Scientist: What surface does this minibinder cover on its target, an Ecp2 effector domain-containing protein from leotiomyceta fungi?

Colleague: It lies across a tyrosine-bearing helix, the neighbouring strands and the loops beside them. The structures and binding effects here are all computed, not measured, and may be mistaken.

Scientist: Here is the target: MLSNLIKLVSMALIGRAMAAPSPINPVMRVCYETETPNQLCYTAPDNIPQDVLVEDVQFIASYLRSYGAQIRTGRLFNMAAADAPDCGEWLVYAHGTAQAIAKHIDNTVNSSVLFADIATTIDGGVGANETQIAASLLGCGTDGGSLGVLVNTANPTYSGSTYPAGYVTSGILIKIVASGA

And the starting binder: MLRLQIFFEGDIFGYYVYDDDGNQIAEVSQNEDSNYASVTLNGKKYRMEIDDPDDLNHSTVQRKLRELMK

Backbone model:
């Protein structure tokens, strides 16, 4: 029933085994298909460029930032481990040539972040300088890429009464990929 | 697998829901000042009781849709 179980079955992708260790390892327990929050641009030849338009990526960030502002204290994006098992991937928003995907990369936690922080992860933030843009998903240009959510821990929502009990701000990876992918 | 995409228009917010083939099979929407979300799934209409608008999120929508699709 759950589409994430189908993804789990396909993690070995048709019987191929990686030389990964078999024993219980904290990294292996996070996901069957390990990904880190470090920026990864989908640049050839090691990765498959997504050929996204930069303006479409910028639009996604602006839309998510606006969506996140629709509630007085800011809207949270929640990925509970039970709802995204085995490092499941969720569509967040698609526009034009691009889409934003959220991947839960730590099966041991329930994760919650502001949509505003997802937007900053994509475009570097409102008024971002060159360093902030380079560190964001816009820094991957037309190739697309992945990056763990850039959390503004100073935002009072993360310590407020509306932040879900037992949730953490780590464990969500944002991907920019071609739309319809 | 259900793919949920956020949307908002004015004070209405929610999710468009697609199947694996990209067909829209549902829409879930709530006005910020209401205590319920409206659900349209495969042409049929339902309600989700949502007292706090923060409780209309990807997880709660996904769970409700799975329940209705049983």
């Amino acid at each position: 029933m759950l589409s994430n179980l189908i993804k789990l079955v396909s993690m070995a992708l048709i019987g191929r085994a990686m030389a990964a260790p078999s024993p219980i390892n904290p990294v292996m327990r996070v996901c069957y298909e390990t990904e880190t929050p470090n920026q990864l641009c989908y640049t050839a030849p090691d990765n498959i460029p997504q050929d996204v338009l930069v303006e479409d990526v910028q639009f996604i960030a602006s839309y998510l930032r606006s969506y996140g502002a629709q509630i007085r204290t800011g809207r949270l994006f929640n990925m509970a481990a039970a709802d995204a098992p085995d490092c499941g991937e969720w569509l967040v928003y698609a526009h034009g040539t691009a889409q934003a995907i959220a991947k839960h990369i730590d099966n041991t936690v329930n994760s919650s972040v502001l949509f505003a922080d997802i937007a900053t992860t994509i475009d570097g933030g409102v008024g971002a300088n060159e360093t902030q843009i380079a560190a964001s998903l816009l820094g991957c240009g037309t190739d697309g890429g992945s990056l763990g959510v850039l959390v503004n821990t100073a935002n009072p929502t993360y310590s407020g009464s509306t932040y879900p009990a037992g949730y953490v701000t780590s464990g969500i990876l944002i991907k920019i990929v071609a739309s319809g992918a | 697998m259900l793919r949920l995409q956020i949307f908002f228009e004015g004070d209405i917010f929610g999710y468009y829901v697609y199947d694996d083939d990209g067909n829209q099979i549902a829409e879930v929407s709530q006005n910020e000042d209401s205590n319920y979300a409206s659900v349209t799934l495969n042409g049929k209409k339902y309600r989700m009781e949502i007292d706090d608008p923060d409780d209309l999120n990807h997880s709660t929508v996904q769970r409700k849709l799975r329940e209705l699709m049983k």

Each step mutates the baseline, the best design so far. Take I6M/F8D/E32T. The binder's Ile6 sits among target Tyr63, Leu64, Tyr67, Tyr93 and Phe115, Phe8 lies along the target helix, and Glu32 pairs with target Arg75. Is predicted binding up, down or flat?

Colleague: Flat, so the baseline stays. In a shifted pose, Met6 keeps much of the hydrophobic packing, Thr32 loses contact, and Asp8 takes over the salt bridge to Arg75. That exchange may offset the losses.

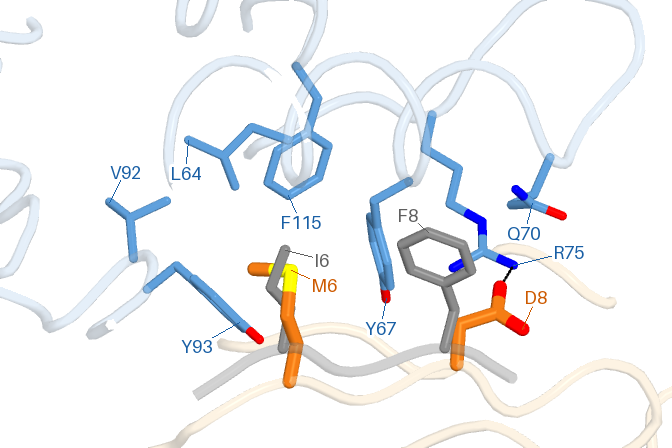
I6M and F8D near target Tyr67, Arg75 and Tyr93, with old side chains gray, new ones orange and target residues blue. In every panel, a dashed line is a polar contact in that particular model; the text follows the consensus of the predictions, so the two can differ.

Scientist: Would I6N/E32M, replacing that same isoleucine and glutamate, be a predicted gain or loss?

Colleague: A large loss, with no reliable pose. A polar asparagine probably suits the aromatic patch poorly, though the methionine may contribute.

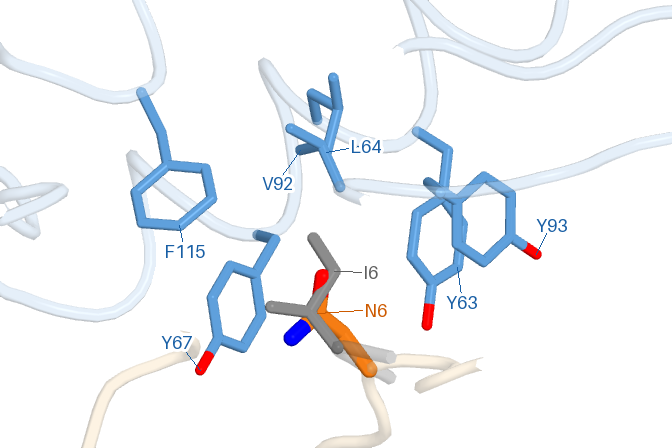
I6N beside target Tyr63, Tyr67, Tyr93 and Phe115.

Scientist: In the binder's first strand, Arg3 rests on target Leu91 and hydrogen-bonds to Gln99. Its helix residue Gln62 grazes target Asp83 and Trp90. Tighter or looser after R3Y/Q62I?

Colleague: Much looser, by prediction. The binder moves, with Tyr3 on target Ile14 and Ile62 on Trp90. Losing the arginine's anchor may explain the move.

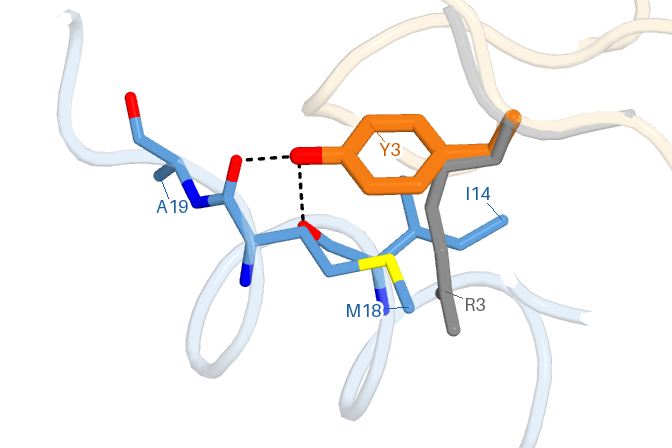
R3Y near target Ile14, Met18 and Ala19, with the old binder laid onto the new pose.

Scientist: The binder's loop residue Phe13 leans on target Tyr67 and Arg75. Which way does F13Q move binding?

Colleague: It is predicted to stay flat, and isn't kept. Gln13 hydrogen-bonds to Arg75, perhaps compensating for the missing ring, reduced packing at binder Ile6 and the loss of Glu32's salt bridge.

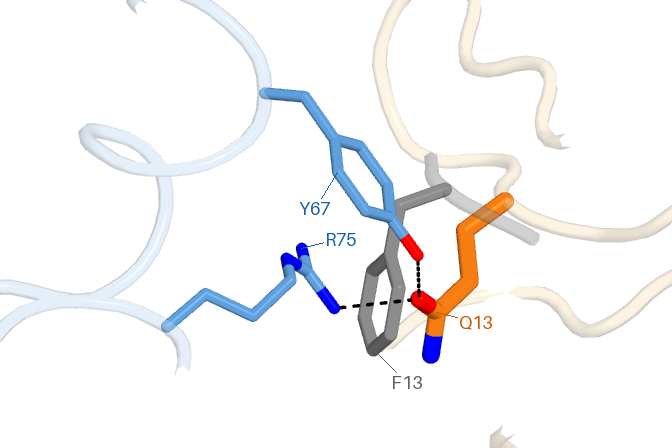
F13Q with target Tyr67 and Arg75.

Scientist: Is M1F/L4N/R66A a gain or a loss? The binder's Met1 and Arg66 have no steady target contact, and Leu4 only brushes target Leu91 and Val92.

Colleague: A large predicted loss, without a dependable pose. The contacts don't explain it. Leu4 might support the binder's own fold, but that is a guess.

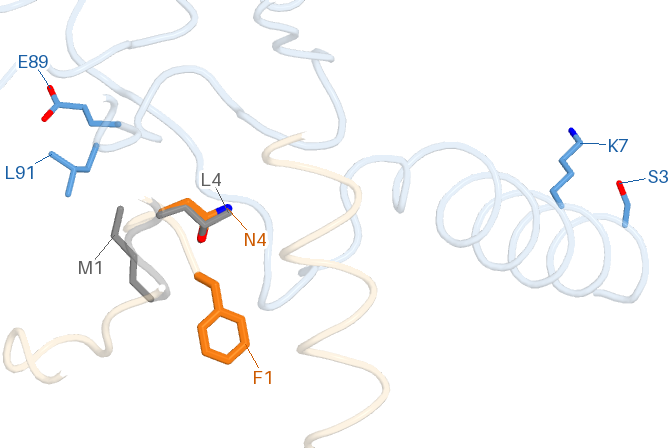
M1F and L4N near target Ser3, Lys7, Glu89 and Leu91.

Scientist: Tyr16, in the binder's second strand, has no steady target contact either. Tighter or looser after Y16H?

Colleague: Tighter in the model, so this becomes the baseline. His16 also stays clear of the target, so any benefit is presumably indirect.

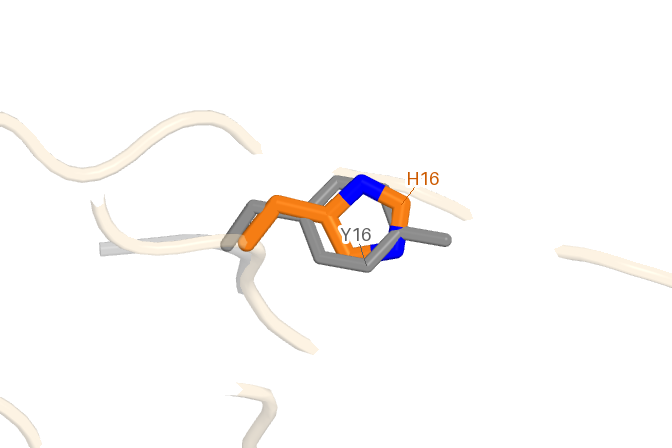
Y16H, with no target residue close enough to draw.

Scientist: Now D33E/S59R. The binder's Asp33 is off the interface, while Ser59, in its helix, hydrogen-bonds to target Asp83. Up, down or flat?

Colleague: Far down, as computed. Glu33 finds no partner. Arg59 forms a salt bridge with Asp83, but the pose shifts and binder Arg63 loses its own bridge there. The long arginine may simply displace an existing partner.

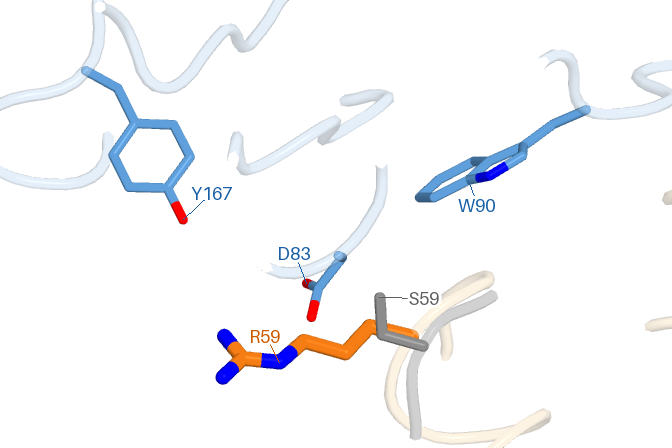
S59R with target Asp83, Trp90 and Tyr167.

Scientist: What about I6V/D54N? The binder's Ile6 occupies the aromatic patch and makes a backbone hydrogen bond with target Val92. Its loop residue Asp54 hardly reaches target Thr73. Gain or loss?

Colleague: A predicted gain, and both mutations carry forward. Val6 keeps the backbone bond and packs on target Tyr67, Tyr93 and Phe115. Asn54 rests against target Leu76 and hydrogen-bonds to its backbone. Valine suits strands, and an amide can donate a hydrogen bond where a carboxylate cannot, so either could be helping.

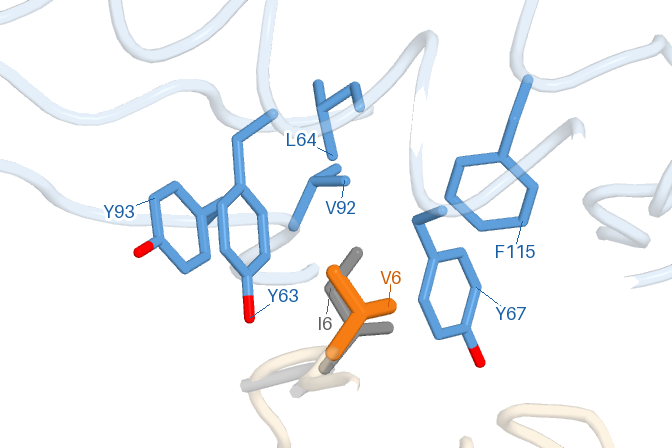
I6V among target Tyr67, Val92, Tyr93 and Phe115.

Scientist: Consider Q5M/F8P/Y15R. The binder's Gln5 packs on target Leu91 and Tyr93 and bonds to the Ala94 backbone. Phe8 makes a backbone hydrogen bond to target Tyr63, and Tyr15 skims Tyr67. Tighter or looser?

Colleague: Far looser in the prediction, and no trustworthy pose emerges. Methionine lacks glutamine's amide and proline lacks a backbone NH, so both hydrogen bonds may be at risk. The three mutations can't be separated, though.

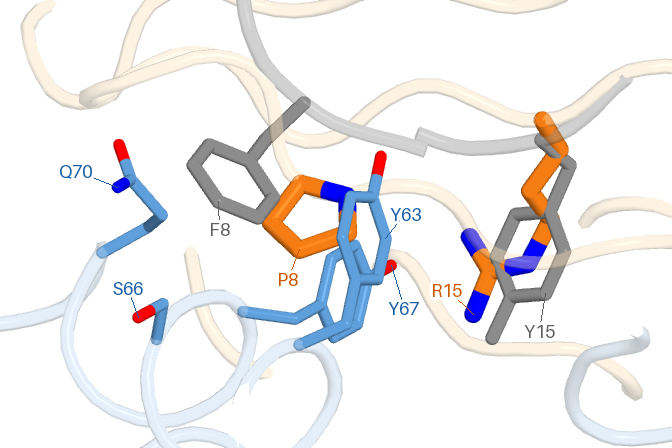
F8P and Y15R near target Tyr63, Ser66, Tyr67 and Gln70, with the variant laid onto the earlier pose.

Scientist: F8E/N54D replaces the binder's ring lying on target Tyr63, Ser66, Tyr67 and Gln70, and the asparagine holding target Leu76. Where does predicted binding go?

Colleague: Down. Glu8 adds hydrogen bonds to Ser66 and Gln70, but Asp54 lets go of Leu76 and the pose shifts. Since an acid at position 8 was tolerated earlier, I suspect the reversal at 54, without proof.

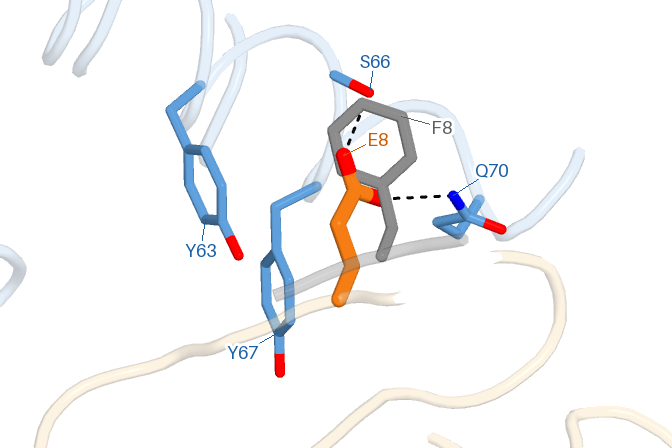
F8E with target Tyr63, Ser66, Tyr67 and Gln70.

Scientist: Would V6A/F8Q/E32K be a gain or a loss? The binder's Val6 is in the aromatic patch, Phe8 is on the helix, and Glu32 now touches target Ile71 and forms a salt bridge with Arg72.

Colleague: The model gives a heavy loss and a shifted pose. Gln8 bonds to target Ser66 and Gln70, but Ala6 retains only Tyr67 and Lys32 has no steady partner. Alanine is probably too small for the patch, and lysine may be unwelcome near the target's arginines.

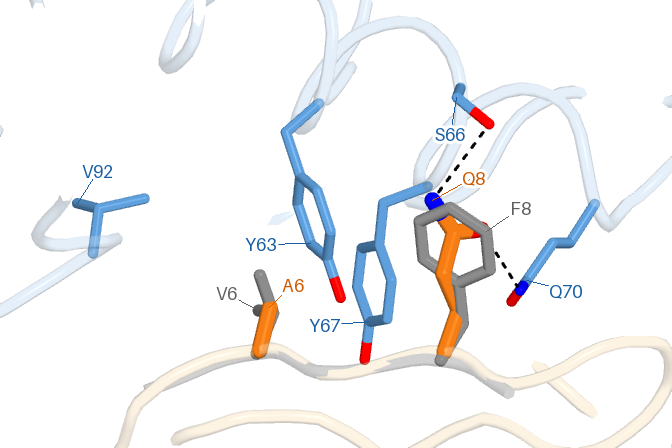
F8Q and V6A near target Tyr63, Tyr67, Gln70 and Val92, with the old binder laid onto the new pose.

Scientist: The binder's loop residue Asp33 now just grazes target Arg72. Tighter or looser after D33N?

Colleague: Neither, really, in the prediction, so the baseline stands. Asn33 makes no steady contact, and neighbouring Glu32 loses a hydrogen bond to the Arg72 backbone. This edge seems to contribute little.

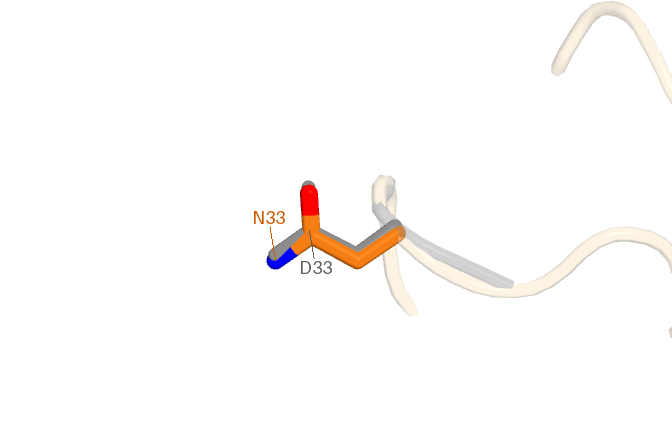
D33N, with the old binder laid onto the new pose and no target residue close enough to draw.

Scientist: Take F8L/D20E/Q62V. The binder's Phe8 still lies along the target helix, while Asp20 and Gln62 have no steady contact. Up, down or flat?

Colleague: Up, by prediction, and all three join the baseline. Leu8 keeps the backbone bond to target Tyr63 and the same packing partners, while Glu20 and Val62 stay off the target. Leucine may fit the helix more comfortably, but the contacts don't show which mutation helps.

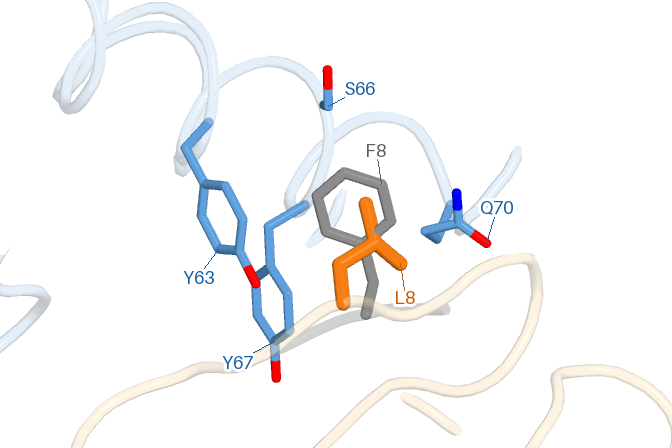
F8L against target Tyr63, Ser66, Tyr67 and Gln70.

Scientist: Gain or loss for F7Y/G14S/P53K? The binder's Phe7 lightly touches target Tyr63 and Tyr67, Gly14 bonds to Tyr67 through its backbone, and Pro53 rests on target Ile71.

Colleague: A large computed loss. Tyr7 remains marginal and Ser14 keeps the bond, but Lys53 leaves Ile71. The pose shifts, and binder Asn54 loses its bond to target Leu76. Glycine and proline both shape loops, so replacing either could disturb the fit.

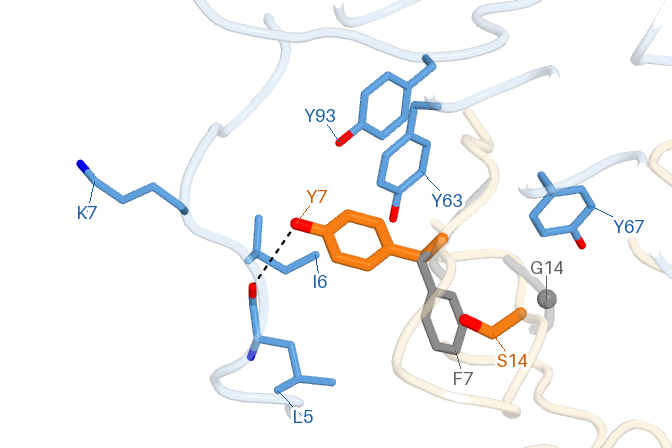
F7Y and G14S near target Tyr63, Tyr67 and Tyr93, with the old binder laid onto the new pose.

Scientist: Q5I/N54H changes two binder amides, which hydrogen-bond to the backbone of target Ala94 and Leu76 respectively. Tighter or looser?

Colleague: Predicted to be much looser. Ile5 still packs on target Leu91 and Tyr93, and His54 finds target Ile71, Thr73 and Thr162, but both bonds to the backbone are gone. The new contacts apparently don't replace them.

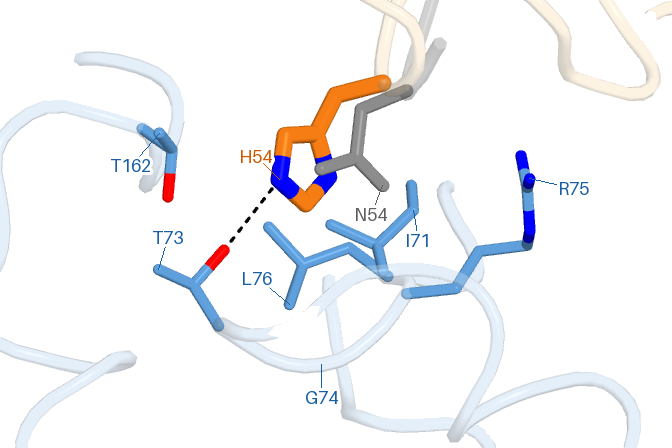
N54H near target Ile71, Thr73, Leu76 and Thr162.

Scientist: With R3L/H58E, the binder gives up the arginine on target Leu91 and Gln99, and a helix histidine resting on target Trp90. Up, down or flat?

Colleague: Sharply down in the model. The binder moves, putting Leu3 on target Ile24 and Glu58 on Phe77 and Trp90. Leucine cannot supply arginine's hydrogen bond, and an acid may sit poorly against those rings.

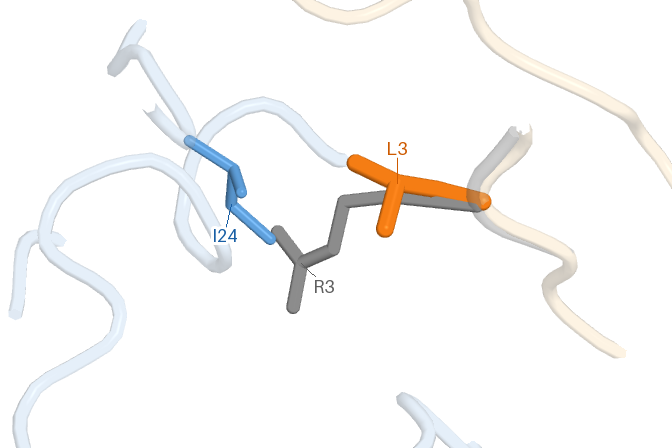
R3L near target Ile24, with the old binder laid onto the new pose.

Scientist: And R3Q/V6N/R63Q? That replaces the same arginine, the valine in the aromatic patch, and the binder's salt bridge to target Asp83. Gain or loss?

Colleague: A large predicted loss, with another shift in pose. Gln3 scarcely reaches target Leu91, Asn6 keeps its backbone bond but loses target Tyr93, and Gln63 has no partner. Weakening several anchors together is the likely cause.

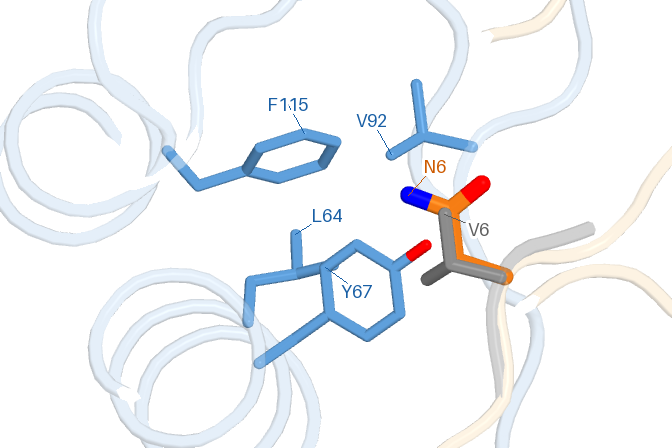
V6N among target Leu64, Tyr67, Val92 and Phe115, with the old binder laid onto the new pose.

Scientist: Which design comes out best overall?

Colleague: The one carrying I6V/F8L/Y16H/D20E/D54N/Q62V. It is predicted to bind far better than the start, with a confidently modelled interface: MLRLQVFLEGDIFGYHVYDEDGNQIAEVSQNEDSNYASVTLNGKKYRMEIDDPNDLNHSTVVRKLRELMK

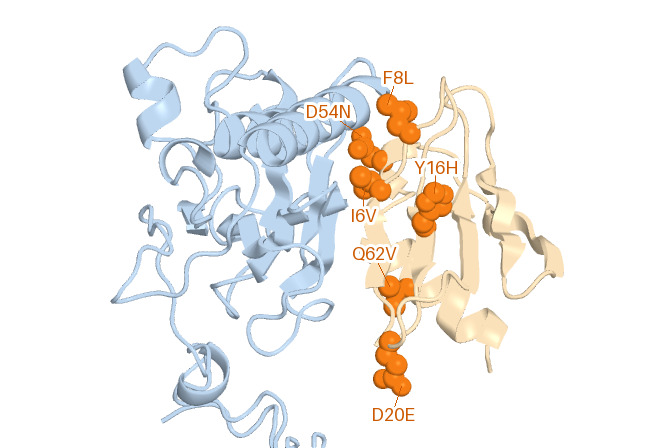
The whole final complex, with the target pale blue, the binder pale orange and side chains that differ from the start as orange spheres.

Scientist: So what does this target want from a binder?

Colleague: The predictions favor a binder strand that bonds to the backbone of target Val92, with a medium-sized hydrophobic residue such as Val6 against target Tyr67, Tyr93 and Phe115. They favor Leu8 along the target helix, keeping its backbone bond to Tyr63, although that position can tolerate a polar side chain.

Around this centre, they favor polar anchors: binder Arg3 to target Gln99, amides at binder positions 5 and 54 to the backbone of Ala94 and Leu76, and a small Ser59 sharing target Asp83 with binder Arg63. The best design also keeps His58 on target Trp90, Pro53 on Ile71 and Gly14 by Tyr67. Binder positions 13, 32 and 33 look more forgiving, and histidine is favored at 16 despite making no contact.

The predictions argue against alanine or asparagine at binder position 6, proline at 8, arginine at 59, and giving up Arg3 or either amide. Those warnings come from combined mutations, so the blame for any single one remains an inference.